# Designing an antibody Fv against YabP

The target is sporulation protein YabP, from Bacillota.

Target sequence: MEENIKKHCVSINERKEVFIDGILKLDSFDKNEFLISTSKGYLHITGKDLTLGNMDMEKGTLSINGSIDSVSYLNSSTEQNKEGFFKKLFK

Starting Fv, with each chain numbered sequentially: VH: QVQLQESGPGLVQPSQSLSITCTVSGFSLTRYNVHWVRQSPGKGLEWLGVIFRPGLASYNAAFISRLSISKDNSKSQVFFKMNSLQTNDTAIYFCVRSEPGSGEFNYWGQGTLVTVSA VL: DVLMTQTPLSLPVSLGDQASISCRSSQTLQTEYIDAQLEWYLQKPGQSPKLLIYKASNRASGVPDRFSGSGSGTDFTLKISRVEAADLGVYYCFQNFQYPYTFGGGTKLEIK

Modelled complex:
């Protein structure tokens, strides 16, 4: 379908909109954070009044609206229990 | 104790709609995602979709044209509706809680059998 | 969609035997950044599935250590070191690496 399936890009517009491609799934979200599995790892987005804009599972695209505070990739660290790390999300 | 319990019609005629209610206890629907899975002799276990904590749903593309998932947080209920049933939709239907970060399906309802027969 | 193929379809054993069940996916369930997203479930007769293993090798709470999961990429194995009567039923592998989530066809563990 799409050329270069799993190509991953993140665009941040005015700290109010994030567009993401190369996603595998939306893991979870609420008004303050998103966790997204991408071809390049787990993407964690935090902010205020976050909402899901558009999501297309077949194209692997997703958009987020709201006040964006951070965009980061989560590392699987062997220093901590990987399960304990994910359990801290969405407290 | 975390519990999920499905309540459905049992018997449905072809071309009719199916409605199932999943009643949960021991946790809040505002804190956990809930999935729907069915089990049939022909297709085995199939993932149908998920409703996320804020109330948005995502569906398996094979079902998206006829499936709707919604919820009422105050009643602790998740609603499953599927249109245009055929005999091969005969299955046991489960609602399932997943962990919001790690995603595993660690709590399942008991399932409700839905038979589609003339 | 990710196809999940389990072998064998039926596994007759005697109590106390070791059992080994294979699951193969049509594409990788991991990346250099994401651990393998492969789970194992046991469904006993008349019951709903119960989680045994997540992320290929992590035992769920309350699961005895005679259950172990291993594998990576596209090839995964569940081992039961000493089969007990309580272990009989159908085992399913499951991937939650990407949508749509998909299950294997099942492996029935039964007495010879």
């Amino acid at each position: 379908m799409e050329e270069n399936i799993k190509k991953h890009c993140v665009s941040i517009n005015e700290r109010k909109e994030v567009f993401i491609d190369g996603i595998l799934k939306l893991d979870s979200f609420d008004k303050n954070e998103f966790l997204i599995s991408t071809s390049k790892g787990y993407l964690h987005i935090t902010g205020k009044d976050l909402t899901l804009g558009n999501m297309d599972m077949e194209k692997g695209t997703l958009s987020i609206n709201g006040s964006i505070d951070s965009v980061s990739y989560l590392n699987s660290s062997t220093e901590q229990n990987k399960e304990g790390f994910f359990k801290k999300l969405f407290k | 104790q975390v519990q999920l319990q499905e309540s459905g019609p049992g018997l449905v005629q072809p071309s009719q709609s199916l409605s199932i209610t999943c009643t949960v206890s021991g946790f809040s629907l505002t804190r956990y995602n809930v999935h729907w899975v069915r089990q049939s002799p022909g297709k085995g276990l199939e993932w149908l979709g998920v409703i996320f904590r804020p109330g948005l749903a995502s569906y398996n593309a094979a079902f998206i044209s006829r499936l709707s998932i919604s919820k009422d947080n105050s009643k602790s209920q998740v609603f499953f509706k599927m249109n245009s049933l055929q005999t091969n939709d005969t299955a046991i239907y489960f609602c399932v809680r997943s962990e919001p970060g790690s995603g595993e399906f660690n709590y399942w309802g008991q399932g409700t059998l839905v038979t589609v027969s003339a | 969609d990710v196809l999940m193929t389990q072998t064998p379809l039926s596994l007759p054993v005697s109590l106390g035997d070791q059992a080994s069940i294979s699951c193969r996916s049509s594409q990788t369930l991991q990346t250099e950044y994401i651990d393998a997203q492969l789970e194992w479930y046991l469904q006993k007769p008349g019951q709903s599935p119960k989680l045994l293993i997540y992320k290929a090798s992590n035992r769920a709470s309350g699961v005895p250590d005679r259950f172990s999961g291993s594998g990576s990429g596209t090839d995964f194995t569940l081992k039961i070191s000493r089969v007990e009567a309580a272990d009989l039923g159908v085992y399913y592998c499951f991937q939650n690496f990407q949508y749509p989530y998909t299950f294997g066809g099942g492996t029935k563990l039964e007495i010879k």

Every structure and binding outcome here is computed rather than measured.

## CDR-H2 and the light-chain loops

What heavy-chain F52I and light-chain Y54R do to predicted binding is weaken it greatly, so the starting design remains the template. Heavy-chain Phe52, in CDR-H2, lies against the target's Leu26, Ser28 and Phe29. Isoleucine no longer reaches Ser28, and heavy-chain Asn33 loses its hydrogen bond to that serine. Framework Arg54 forms a salt bridge with target Glu83, which tyrosine only grazed, but this apparently cannot compensate.

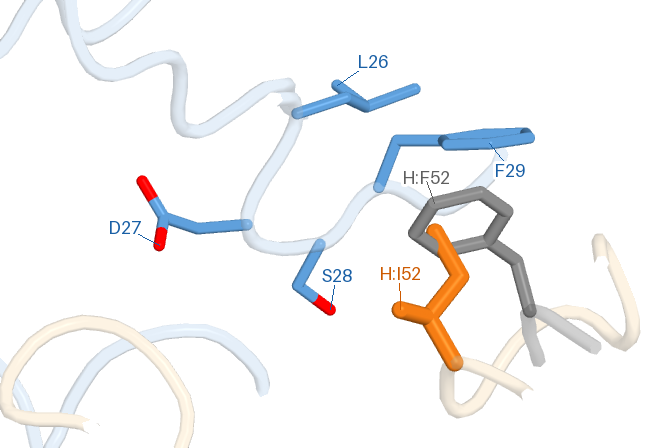
Heavy-chain F52I beside target Leu26, Ser28 and Phe29, with the old side chain gray, the new one orange and target residues blue. The close-ups each come from a single predicted structure, whose polar contacts are dashed; the description keeps to bonds found in a majority of the models.

Heavy-chain P54I with light-chain Y101W seems to diminish predicted affinity sharply. In the template, Pro54 of CDR-H2 rests on target Phe29, and Tyr101 of CDR-L3 on target Lys25. The variant cannot be placed reliably, so its contacts are unknown. Losing proline's rigidity or adding tryptophan's bulk could be responsible.

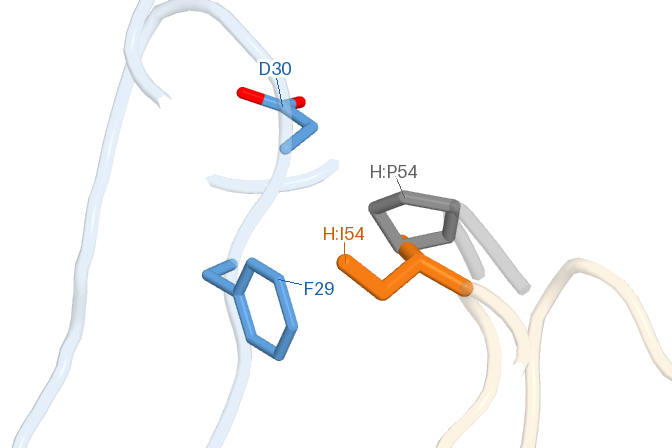
Heavy-chain P54I near target Phe29 and Asp30.

Swapped into the template, light-chain Q27I and Q98H impair modelled binding. Position 27, in CDR-L1, makes no lasting contact with either side chain, while His98, in CDR-L3, meets target Leu24 as glutamine does. The contacts do not explain the decline.

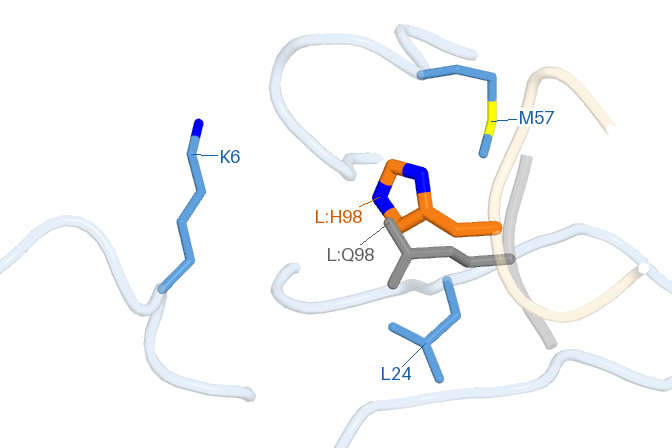
Light-chain Q98H near target Lys6, Leu24 and Met57.

With heavy-chain N33L and light-chain Y33R, predicted binding is far down against the template. Asn33, in CDR-H1, hydrogen-bonds to target Ser28 and the backbone of Asp27, which a leucine side chain cannot do. Tyr33, in CDR-L1, covers target Lys40 and Gly41, where arginine might meet charge repulsion. Both explanations are tentative, as the variant's placement is uncertain.

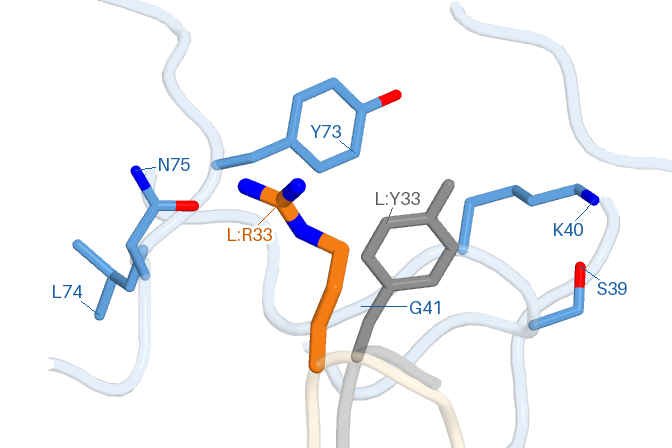
Light-chain Y33R near target Ser39, Lys40 and Gly41, with the variant laid onto the template's pose.

Prediction places the variant with heavy-chain F52H and G101D far below the template. Histidine keeps the contacts with target Leu26 and Phe29 but, like isoleucine, loses Ser28. In CDR-H3, Gly101 only brushes target Leu35 and Phe86. Aspartate leans on Phe86 but brings its negative charge close to target Glu83, a plausible second penalty.

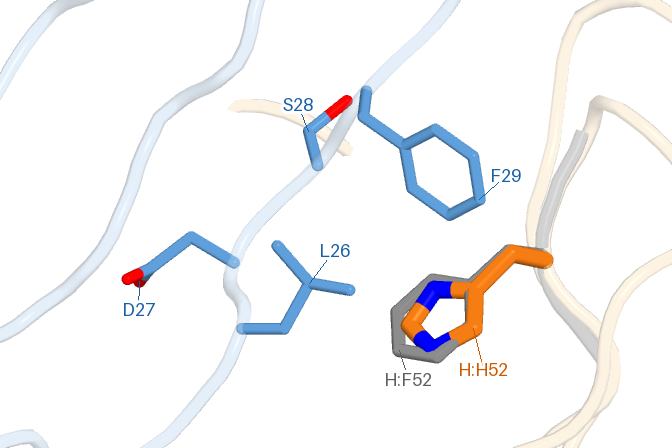
Heavy-chain F52H beside target Leu26, Ser28 and Phe29.

With heavy-chain F52Y and F105A, predicted engagement with the target intensifies, and this variant becomes the template. Tyr52 preserves the ring's contacts with target Leu26, Ser28 and Phe29 and adds a hydrogen bond to the Leu26 backbone. Position 105, in CDR-H3, has no stable target contact before or after. The new hydroxyl is the likelier cause, although the edits are not tested separately.

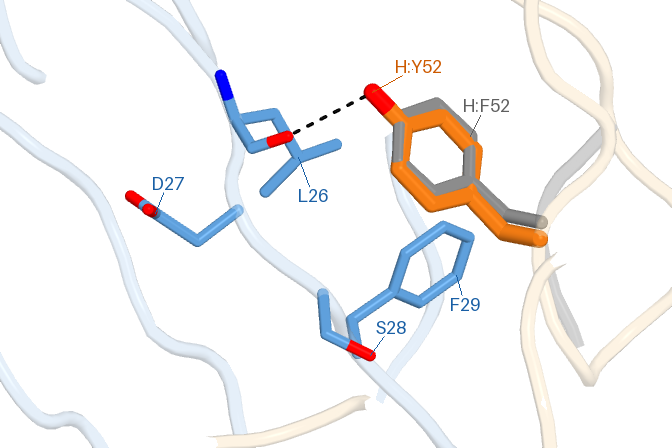
Heavy-chain F52Y beside target Leu26, Asp27, Ser28 and Phe29.

## Around target Phe29 and Ser76

The predicted effect of heavy-chain P54A and light-chain D35Y is to weaken binding severely. Ala54 still touches target Phe29. In CDR-L1, Asp35 hydrogen-bonds to target Ser76 and Ser77; tyrosine gives up Ser77 but bonds to Ser76 and Tyr42 and lies against Lys82. These contacts do not account for so large a loss, which may instead reflect a looser CDR-H2 without proline.

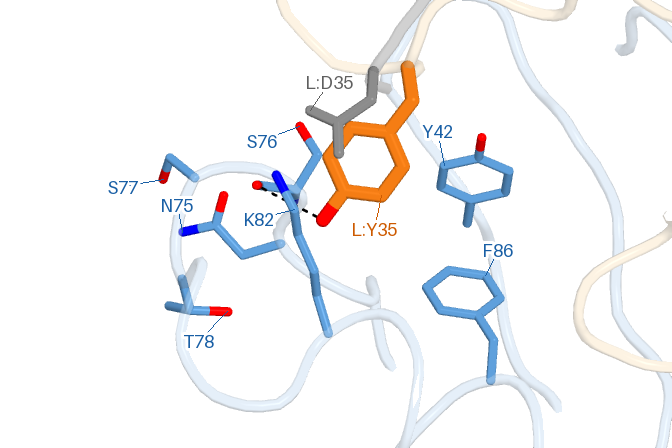
Light-chain D35Y among target Tyr42, Ser76, Ser77 and Lys82.

Heavy-chain P54V with light-chain D35W seems to reduce computed affinity greatly. The Fv shifts on the target, and neither new residue holds a contact, so the link from position 54 to target Phe29 and the bonds from position 35 to Ser76 and Ser77 disappear. Either edit could drive the movement.

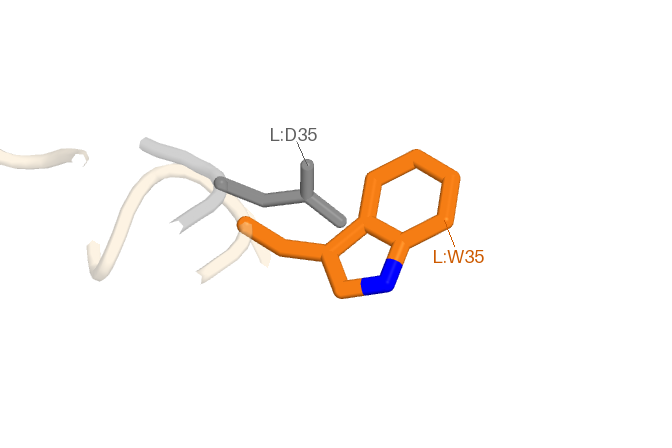
Light-chain D35W, with the template laid onto the new pose and no target residue close enough to draw.

Introduced together, heavy-chain L56Y and light-chain Y101L boost predicted binding, and both are carried into a new template. In CDR-H2, Leu56 touches only target Leu52 at this stage, whereas tyrosine spans Leu52 and Phe29, probably covering that hydrophobic patch better. Light-chain Leu101 largely withdraws from target Lys25. Elsewhere, light-chain Tyr33 and Lys55 gain hydrogen bonds to target Gln80 and Asn81, respectively, while a few other contacts lapse. Neither edit can take sole credit.

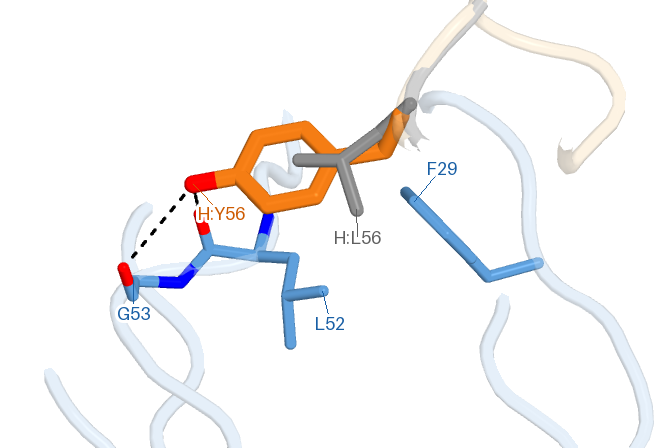
Heavy-chain L56Y beside target Phe29 and Leu52.

## CDR-L3 and neighboring heavy-chain contacts

With heavy-chain S58N and light-chain Y99M, predicted binding is flat, and the template stays. Asn58, in CDR-H2, settles against target Met55, which serine only skims. In CDR-L3, Met99 gives up tyrosine's contact with target Met57 and its hydrogen bond to the Leu26 backbone. It retains the Lys25 contact and a main-chain hydrogen bond with Leu24, which may matter more than the ring.

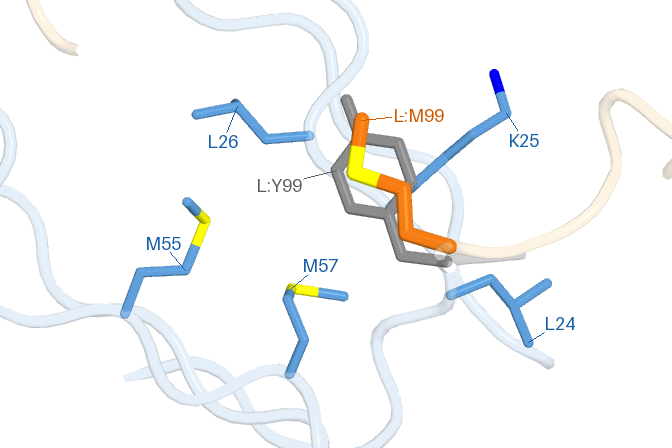
Light-chain Y99M near target Leu24, Lys25, Leu26 and Met57.

Modelling places heavy-chain R53F with light-chain Y99M below the template. Arg53, in CDR-H2, forms a salt bridge with target Asp30 and both touches Phe90 and bonds to its backbone. Phenylalanine makes neither polar interaction and, in a shifted pose, lies against target Ser28, Phe29, Asp30 and Phe85. Met99 behaves as in the previous variant, so the missing arginine is the likelier cause.

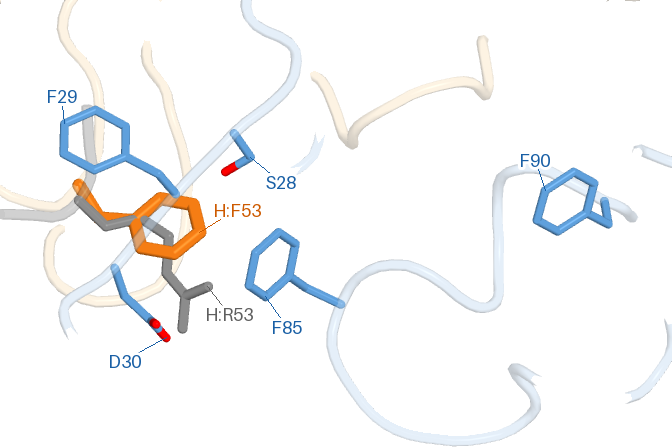
Heavy-chain R53F among target Phe29, Asp30, Phe85 and Phe90.

With heavy-chain G101L and light-chain Q37L, engagement is expected to remain steady, and neither edit is kept. Where glycine hardly reaches target Phe86, heavy-chain Leu101 nestles against Leu35, Tyr42 and Phe86. Position 37, in CDR-L1, only grazes target Tyr42 either way. The light-chain bonds to Gln80 and Asn81 are lost, perhaps offsetting the added hydrophobic contact.

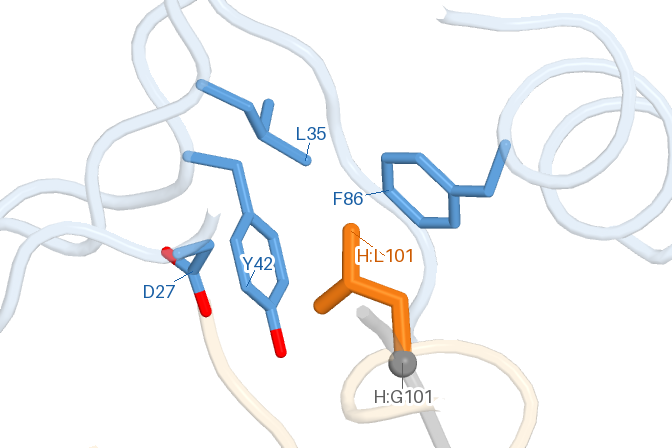
Heavy-chain G101L among target Leu35, Tyr42 and Phe86.

What heavy-chain P100A and light-chain Y99L do to predicted binding is leave it about as it is, so the template stands. In CDR-H3, Pro100 skims target Asp27, Ser28, Leu35 and Phe86, while alanine contacts Phe90. Leu99 loses the bond to target Leu26 but keeps Lys25, Met57 and the main-chain bond with Leu24, again suggesting that the ring is dispensable.

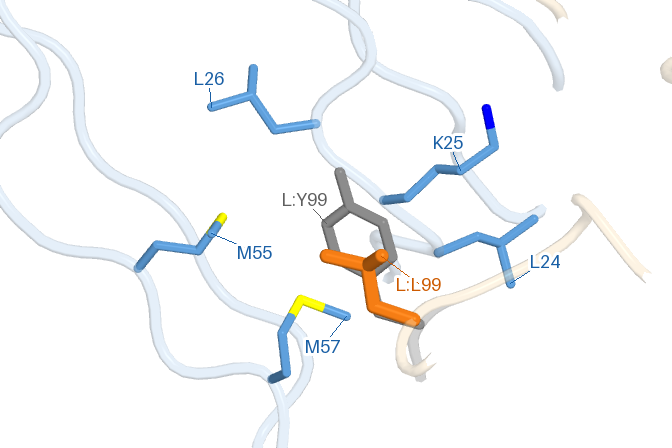
Light-chain Y99L near target Leu24, Lys25 and Met57.

## The Leu24 to Asp30 stretch and its surroundings

Heavy-chain Y52L with light-chain Q98Y seems to lower predicted affinity steeply. Leu52 still touches target Leu26 and Phe29 but loses Ser28 and the hydrogen bond to the Leu26 backbone. Tyr98 meets target Leu24 as glutamine does, yet neighboring light-chain Tyr99 loses its main-chain bond to that residue. Both changes plausibly loosen the hold on this stretch.

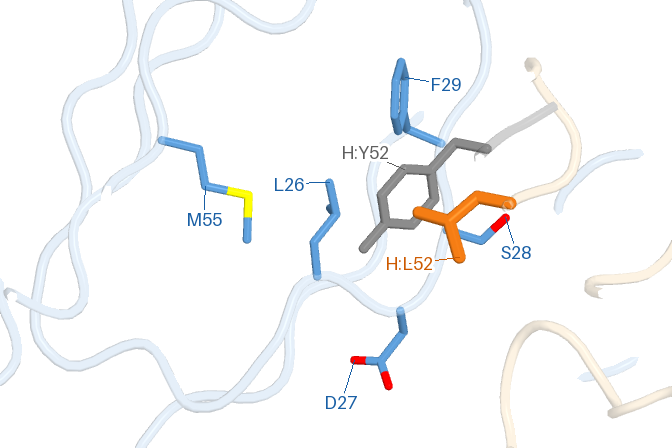
Heavy-chain Y52L beside target Leu26, Ser28 and Phe29.

Swapped into the template, heavy-chain E104K and light-chain K55Y scarcely alter computed binding and are not retained. Reversing the charge at position 104, in CDR-H3, trades a salt bridge with target Lys87 for one with Glu83. In CDR-L2, Tyr55 replaces lysine's hydrogen bond to target Asn81 with contact against Lys82. With both charges on offer, this region appears to accept alternative partners.

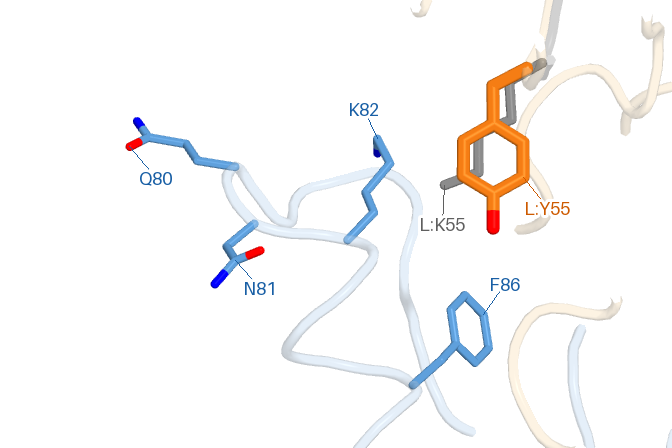
Light-chain K55Y near target Gln80, Asn81 and Lys82.

With light-chain Y33Q and Y99V, modelled binding is again flat, leaving the template unchanged. Gln33 covers target Lys40 and Gly41 as tyrosine does, though the bond to Gln80 goes. Val99 loses target Lys25 and the Leu26 bond but keeps Met57 and the main-chain bond with Leu24. Neither position seems to need an aromatic ring.

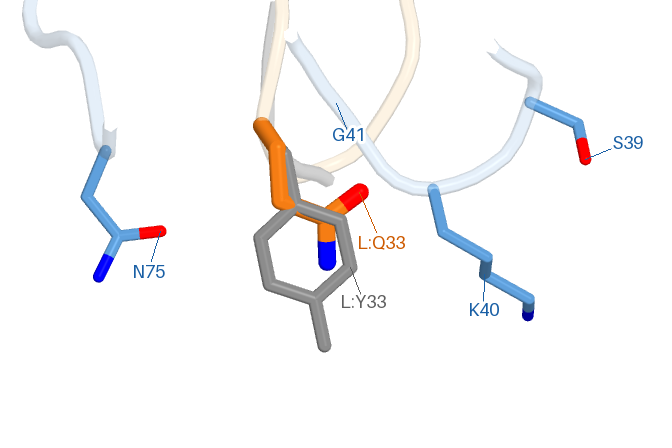
Light-chain Y33Q beside target Ser39, Lys40 and Gly41.

Prediction puts heavy-chain Y52M with P54I far below the template. Met52 touches target Leu26 and Phe29 but lacks tyrosine's Ser28 contact and its bond to the Leu26 backbone. Ile54 keeps proline's contact with target Phe29 and adds Asp30. Each position has been part of a large predicted loss before, so both edits may contribute.

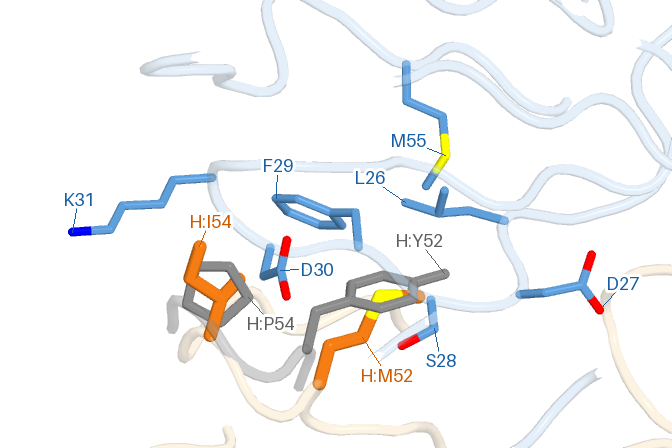
Heavy-chain Y52M and P54I beside target Leu26, Ser28, Phe29 and Asp30.

With light-chain Q98L and Y99K, predicted engagement fades dramatically, and the template stays. The Fv adopts a different pose, in which position 98 leaves target Leu24 and position 99 leaves Leu24, Lys25, Leu26 and Met57. Both now touch target Asp30, and Lys99 forms salt bridges with Asp30 and Glu33. Since uncharged replacements at 99 can be tolerated, repulsion from target Lys25 is one possible cause, though Q98L may also contribute.

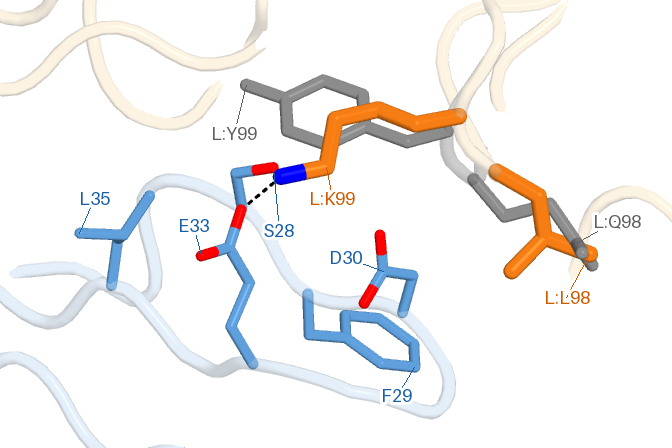
Light-chain Y99K and Q98L near target Phe29, Asp30 and Glu33, with the template laid onto the new pose.

## The interface as a whole

The best design carries heavy-chain F52Y, L56Y and F105A and light-chain Y101L. It is predicted to bind better than the starting Fv, and its interface is modelled with confidence.

Final sequence: VH: QVQLQESGPGLVQPSQSLSITCTVSGFSLTRYNVHWVRQSPGKGLEWLGVIYRPGYASYNAAFISRLSISKDNSKSQVFFKMNSLQTNDTAIYFCVRSEPGSGEANYWGQGTLVTVSA VL: DVLMTQTPLSLPVSLGDQASISCRSSQTLQTEYIDAQLEWYLQKPGQSPKLLIYKASNRASGVPDRFSGSGSGTDFTLKISRVEAADLGVYYCFQNFQYPLTFGGGTKLEIK

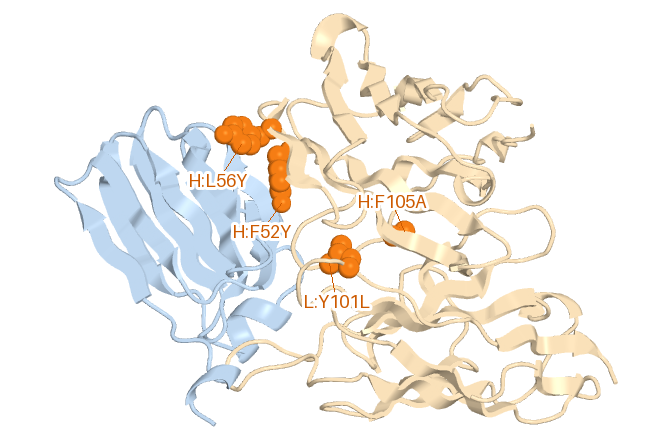
The final complex, with the target pale blue, the binder pale orange and side chains that differ from the start as orange spheres.

The predictions favor a firm hold on target Leu24 to Asp30, carried mainly by CDR-H2 and CDR-L3. Because every variant pairs edits, the preferences at individual positions remain inferences.

On the heavy chain, they favor a six-membered aromatic ring at 52, preferably tyrosine, which covers target Leu26, Ser28 and Phe29 and bonds to the backbone. Arg53 complements target Asp30, Pro54 sits against Phe29, and Tyr56 spans Phe29 and Leu52. Asn33 supplies a polar partner for the Asp27 backbone.

On the light chain, they favor glutamine at 98 and an uncharged residue at 99 that preserves the main-chain bond with target Leu24; tyrosine, methionine, leucine and valine all serve. Position 33 accepts tyrosine or glutamine over target Lys40 and Gly41, and leucine suits position 101.

The changes to avoid are those that accompany predicted losses: aliphatic residues or histidine at heavy-chain 52, replacement of heavy-chain Asn33, Arg53 or Pro54, and aspartate at heavy-chain 101. In the light chain, they include replacement of Gln98, positive charge at 33 or 99, large aromatics at 35 and tryptophan at 101. Added contacts around target Glu83 to Lys87 bring no evident gain, so the predictions favor securing the central stretch first.